Nanobody designs against an AAA+ ATPase domain-containing protein

The target was an AAA+ ATPase domain-containing protein, or one domain of it: MNPVPQLEPLLKQLRLSGILDSLDARNRQAIEAKLAYTDFLALLVQDEIARRDQRQFAQRLRKAQVIGDKTLERFDYTHSPSVNHALIAELATCRFVTEHSSVLIAGPTGTGKSHLVQSLCHCALRAGHEVLFISHTKLLAQLQAARATDTFERKLRQLARIDVLAIDDFGLRPMRSPQDEDFHDLIDARYERTTSLLTSNLHFDEWGAAFPNKLMGAATLDRLRDGAYRIVLDGETRRKPRPMPESTSAARIPPATLQAAR

The starting nanobody, numbered sequentially along its chain, was: QVQLVESGGGLVQPGGSLRLSCAASGFIYRINSMGWYRQAPGKQRELVARFFRDLPTYYADSVKGRFTISGDNAKNTVYLQMNSLKPEDTAVYYCNALARTAGSPNGSYDYWGQGTQVTVSS

Computed backbone of the complex, before any changes:
């Protein structure tokens, strides 16, 4: 007896919708191409894996809150013509995520900081990482709301475990106590464990001005700067040249570390 | 489980050509990008060329127009065609792949080949 009519409810019970949707077409293909039984099974399993990867990607993308067209292939280099393309190519590998290295992006309005950080978020999403893109102001508001509802530790842990936390417009407004403490606790929980991306209109040496407590600011920034990739986006506009706090034209190139074949 | 196997290095005269290949083996769910790095004695490793699944191919300025990276997705293989070789191209060339595998549940990992020597001398 042919068991094919009885497979549908079993595939539904096992939640194998990728196999269920492709079964008829793959069966015809297997018959026409005279595939071995194991080749046919491999095609079905690959279809299920692809379906699950697409669903997981869609979930990660929705949670990330990135704008869908802020991808790297759409980044307008004419607004930041001095950008280091080798560095961008290295960051596009998303190796910085597995290194748990921060990426710090500074530059004036109109140079593409928010687009670039979101482009890196898209790269990370495509590589299978969880991402959240959020403004500095909104991040602080979420932490304050969590204090008011006695859920601060749970919220902190949630934000601390996200593979890539992209914080846009850092220091647009100076923080007020206890926001600097909340922000420090988050950065400390993420330090050497997960990756943080920050954009700011402030030069890197001005970031301390965002902190009301200068000792807290120094401790927080020390963690962010440790091993960080630094990108300066200074457009070739008709504006005066901006004094650069650090001329970083080369990425931190990963050490020649052999990724173990396991 | 996952291995990158490089081949095609060797000794060549200036102006000559070599073709490097790098085949990825093992169970690889998705390759996000593959490329070539090189490291000359006393220098840091540098990116030479990289093929991305969803982005334009990258070439270092020093090799642009002389080197061509290509891939065969069906074979999980990347090639580097190196023409008009110069003594400055002498280095160990490393294949690198960023790939997601069944053993990498939380994202993609780097995989590196063992390196292949390219020597350009008269």

All structures and changes in binding described here were computed, not measured.

The first design, Y29R+D54S, had much weaker predicted binding than the starting nanobody. In CDR1, Y29 had rested against target I49, while D54 in CDR2 had only grazed target E73 and R126. The variant could not be placed reliably; putting a charge beside the hydrophobic I49 may have contributed.

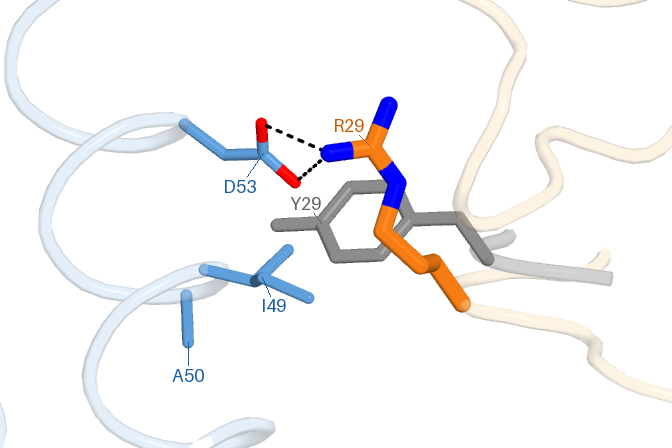
Y29R near target I49, A50 and D53, with the old side chain in gray, the new one in orange and target residues in blue. Only one of the repeated predictions is pictured each time, with dashes for its possible hydrogen bonds; only those that persist from model to model count as bonds in the text.

With N32L+L55N, predicted binding was much weaker. N32 in CDR1 had brushed target R126 and A127, and L55 in CDR2 had packed against target L72 and E73. No dependable complex emerged, possibly because asparagine was a poor substitute for leucine at that partly hydrophobic patch.

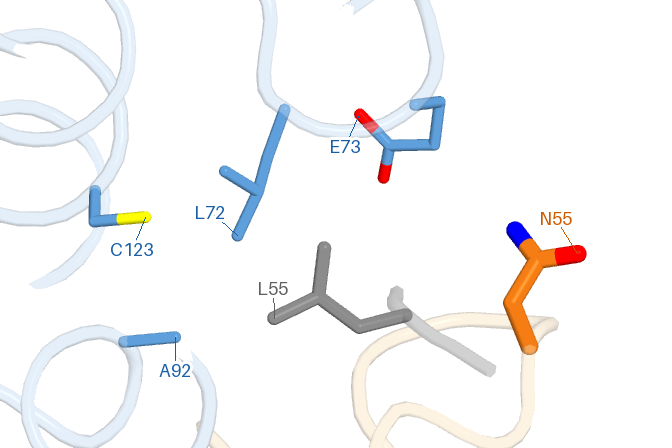
L55N beside target L72, E73 and A92.

F52S+L55I also weakened predicted binding greatly and left the pose uncertain. The ring of F52 in CDR2 had covered target A89 and A92, which serine would be too small to do. Isoleucine kept position 55 hydrophobic but changed its shape.

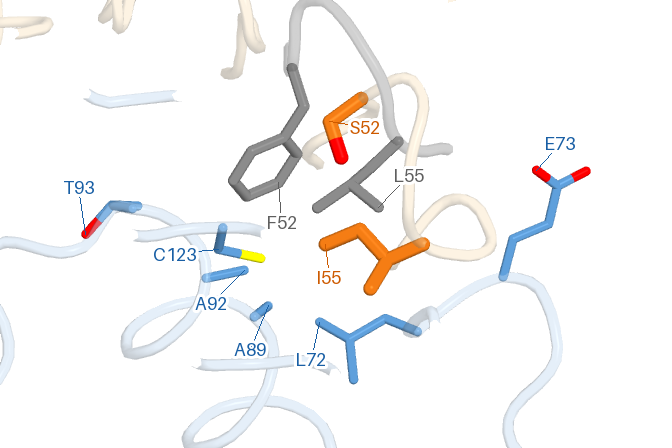
F52S+L55I with target L72, E73, A89 and A92.

For L55A+D110Y, predicted binding fell sharply, with no trustworthy pose. Alanine shortened the side chain facing target L72, and tyrosine removed the charge with which D110 in CDR3 had formed a salt bridge to target R95. Either loss could have been responsible.

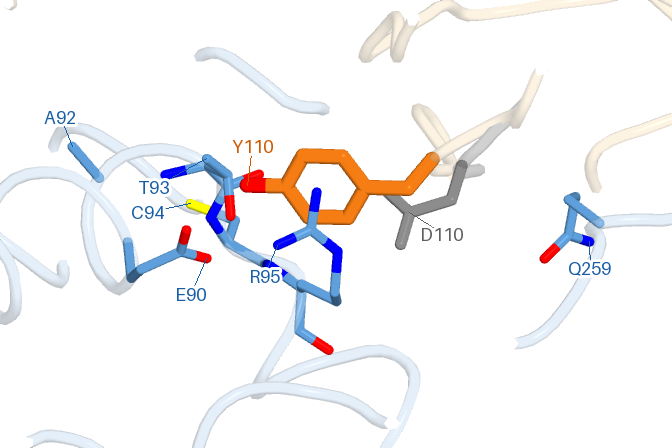
D110Y near target R95, with the variant overlaid on the earlier pose.

The S108D+D110G design was predicted to bind much more weakly. S108 in CDR3 had hydrogen-bonded to the backbone of target A127 through both its backbone and its side chain. Aspartate lacks that hydroxyl donor, and glycine could not pair with target R95, although the unresolved pose left both explanations tentative.

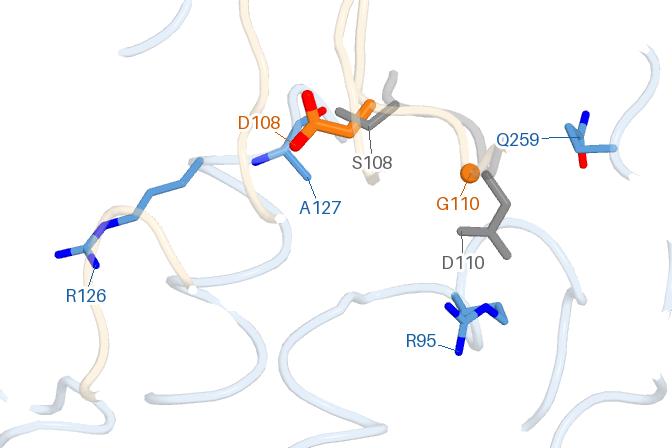
S108D+D110G near target R95 and A127, overlaid on the earlier pose.

L55D+S108P gave much weaker predicted binding, again without a reliable structure. Aspartate would bring a like charge toward target E73, while proline has neither a backbone NH nor a hydroxyl to offer target A127. The starting nanobody remained the running best.

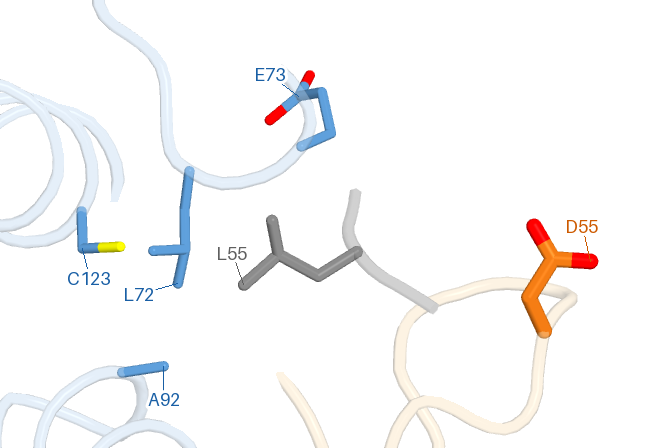
L55D near target L72 and E73, overlaid on the earlier pose.

With S33N+N106R, predicted binding was much stronger. S33 in CDR1 had made no steady contact, whereas the longer N33 hydrogen-bonded to the backbone of target T93. In CDR3, position 106 exchanged a backbone hydrogen bond with target H129 for a salt bridge to target D163. The pose shifted, adding packing of framework L47 on target A89 and of binder F52 on target T93. Both new polar contacts plausibly helped, and this design became the running best.

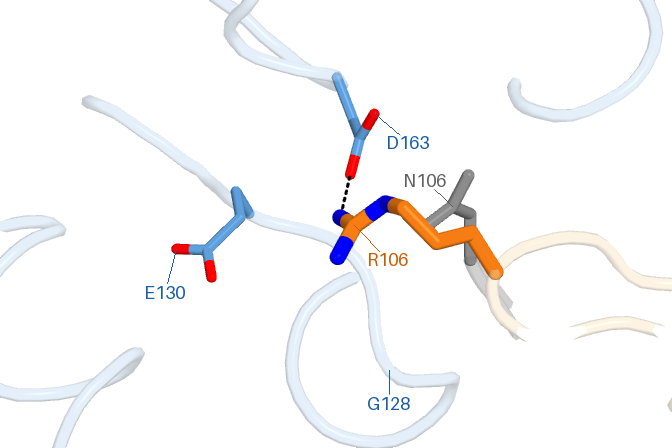
N106R with target G128, E130 and D163.

Adding T101D+A102L in CDR3 made predicted binding stronger. Neither original residue had touched the target consistently; afterward, D101 still did not, and L102 only skimmed target I49. The contacts did not explain the gain, but both swaps were carried into the running best.

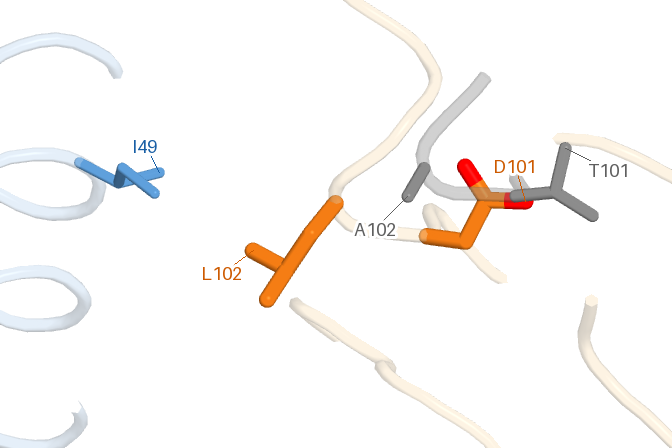
T101D+A102L near target I49.

Predicted binding for L55I+Y58W was much weaker. Y58 in CDR2 had lain against target A86 and A89, on a helix that may not have accommodated a larger ring. However, the variant's placement was uncertain, and the reshaped side chain facing target L72 could equally have been the cause.

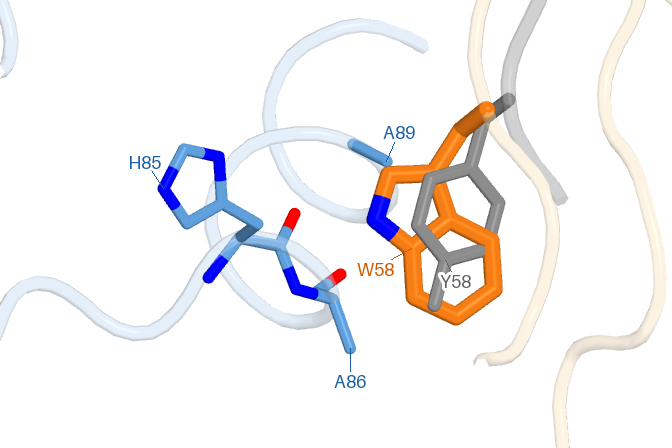
Y58W near target H85, A86 and A89, overlaid on the earlier pose.

R100Y+Y109W, both in CDR3, led to weaker predicted binding. R100 had formed a salt bridge with target D53, despite lying near the like charge of target R60. The variant adopted a different pose, with Y100 against target A50 and Q54, and position 109, previously without steady contact, against target D21, S22, D47 and R51. The new aromatic packing apparently did not compensate for the original arrangement.

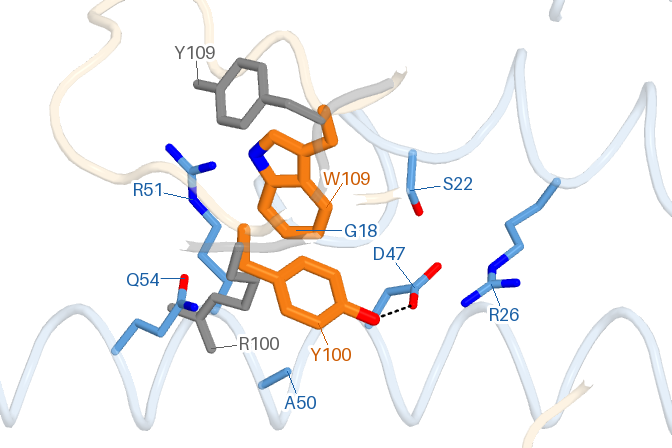
R100Y+Y109W with target S22, D47, A50, R51 and Q54, with the old binder overlaid on the new pose.

N32L+F52H made predicted binding much weaker. L32 packed against target A127, but H52 only grazed target A92, where phenylalanine had covered A89, A92 and T93. As the pose shifted, binder D54 gained a salt bridge to target R126 and binder P56 met target E73, while binder L55 and L98 lost packing on target E73 and R95, respectively. The smaller, more polar ring at 52 was a likely liability.

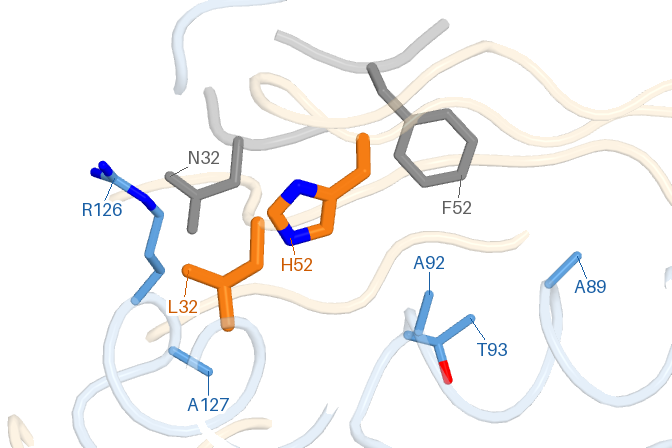
N32L+F52H with target A89, A92, T93 and A127.

The L55P+D110G design showed much weaker predicted binding and no settled pose. Proline could have distorted CDR2 beside target L72 and E73, and glycine removed the acidic partner of target R95.

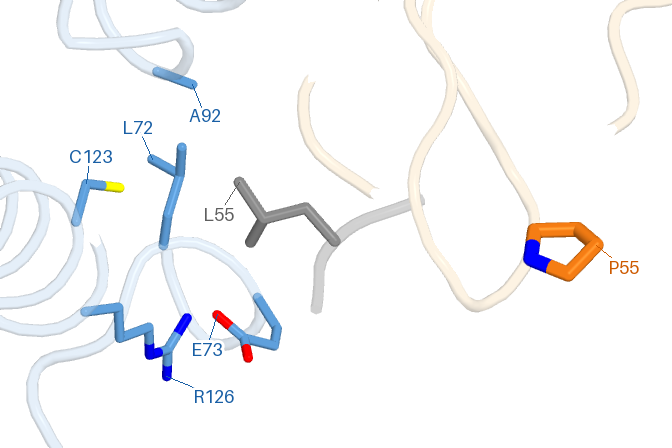
L55P near target L72 and E73, overlaid on the earlier pose.

For L55R+G107A, predicted binding was much weaker. R55 still packed against target L72 and E73 but formed no salt bridge. G107 in CDR3 had lightly touched target A127, G128 and H129, whereas A107 made no steady contact. The pose shifted, bringing binder P56 against target E73. The loop may have needed glycine's flexibility, though the contacts did not clearly account for so large a drop.

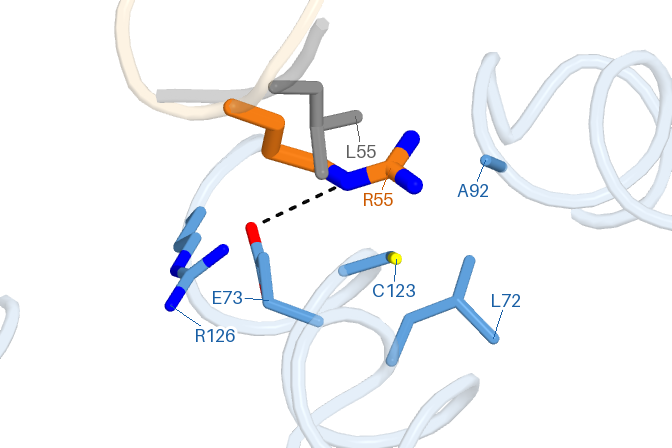
L55R beside target L72, E73 and R126.

N32V+R106H produced stronger predicted binding. V32 packed against target A127, which asparagine had only brushed, and H106 held target D163 by a hydrogen bond in place of the salt bridge. In the shifted pose, binder D110 gained a hydrogen bond to target T98, and framework W112 packed on target R95. That arginine lost its hydrogen bond to binder N96 and its packing with binder L98, but also moved clear of the like-charged binder R50. Added packing and reduced repulsion may have outweighed the losses. This design became the running best.

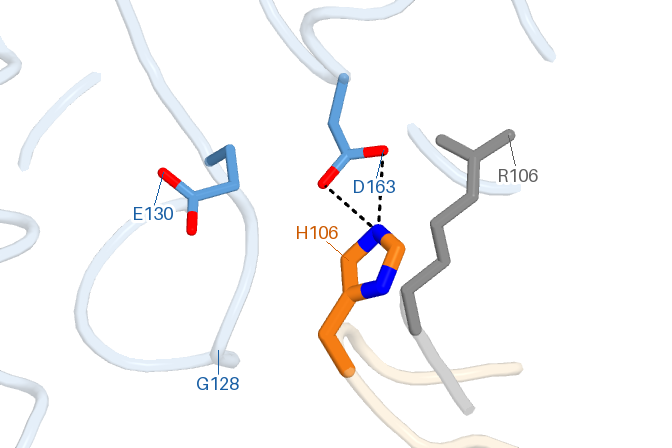
R106H with target G128, E130 and D163.

With L98S+G107M in CDR3, predicted binding was much weaker and the complex could not be modelled reliably. L98 had made only light contact around target T93, C94, T98 and A127, while G107 now shared a backbone hydrogen bond with target G128. A bulky side chain may have obstructed that close approach.

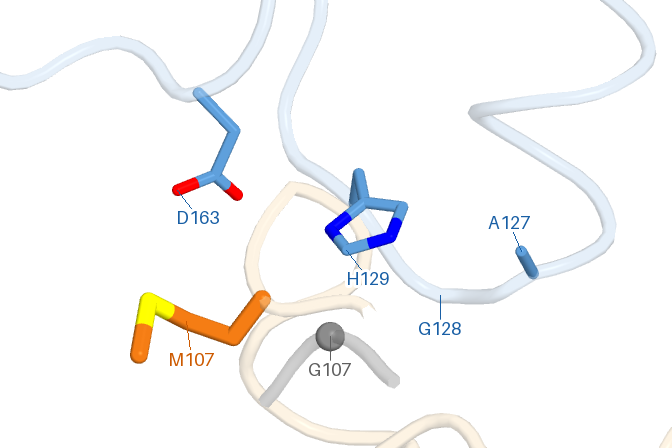
G107M near target A127, G128 and H129, overlaid on the earlier pose.

R50L+F52V in CDR2 resulted in much weaker predicted binding. L50 packed on target T93 as arginine had, but V52 lost steady contact where phenylalanine had covered target A92 and T93. The pose shifted: binder N96 regained its hydrogen bond to target R95 and binder R100 met target G128, while binder S108 lost packing on target A127 and D110 lost its bond to target T98. As with serine and histidine, a smaller residue at 52 seemed unable to replace phenylalanine.

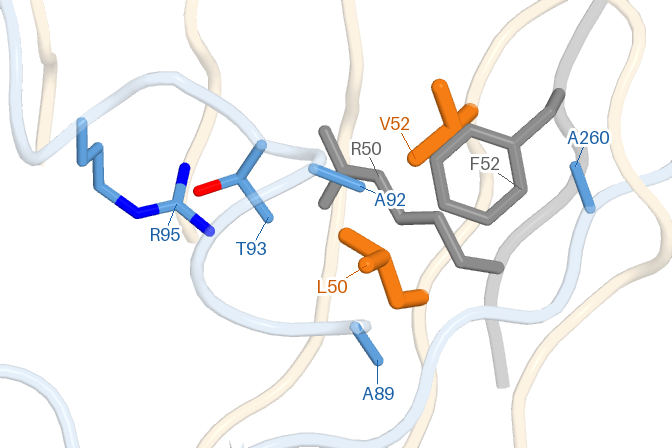
R50L+F52V with target A89, A92, T93 and R95.

The best design overall carried N32V+S33N+T101D+A102L+N106H, with a confidently modelled interface and much stronger predicted binding than the start. Its sequence was: QVQLVESGGGLVQPGGSLRLSCAASGFIYRIVNMGWYRQAPGKQRELVARFFRDLPTYYADSVKGRFTISGDNAKNTVYLQMNSLKPEDTAVYYCNALARDLGSPHGSYDYWGQGTQVTVSS

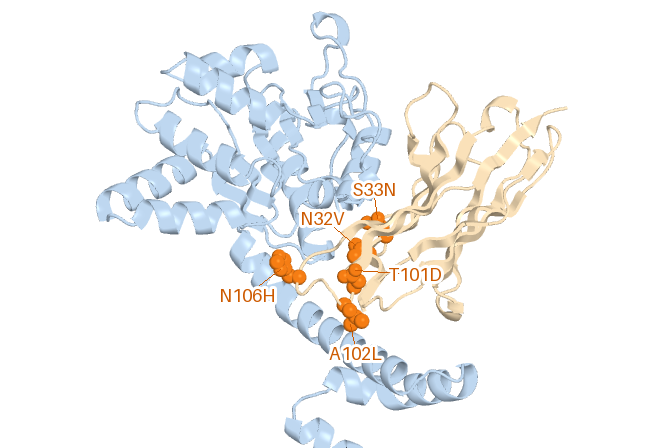
The final complex, with the target in pale blue, the binder in pale orange and the side chains that differ from the start as orange spheres.

Because every design combined swaps, the preferences at individual positions remain inferences. The predictions favored hydrophobic and aromatic cover for the target's helices: binder F52 on A92 and T93, L55 on L72 and E73, Y58 on A86 and A89, and Y29 on I49. They also favored complementary charges, with binder D110 facing target R95 and binder R30 and R100 facing target D53. Framework Y37, L47 and W112 supported this surface at target E90, A89 and R95, respectively, but were never varied.

Elsewhere, the predictions favored a compact hydrophobic residue at binder position 32 against target A127, asparagine at 33 for the backbone of target T93, and histidine or arginine at 106 for target D163. Binder G107 and S108 suited close hydrogen bonding to the target backbone at G128 and A127. The changes to avoid, each seen only in designs with much weaker predicted binding, were shrinking F52, replacing L55 even with isoleucine, adding a side chain at 107, replacing S108 with aspartate or proline, and removing the charge at 110.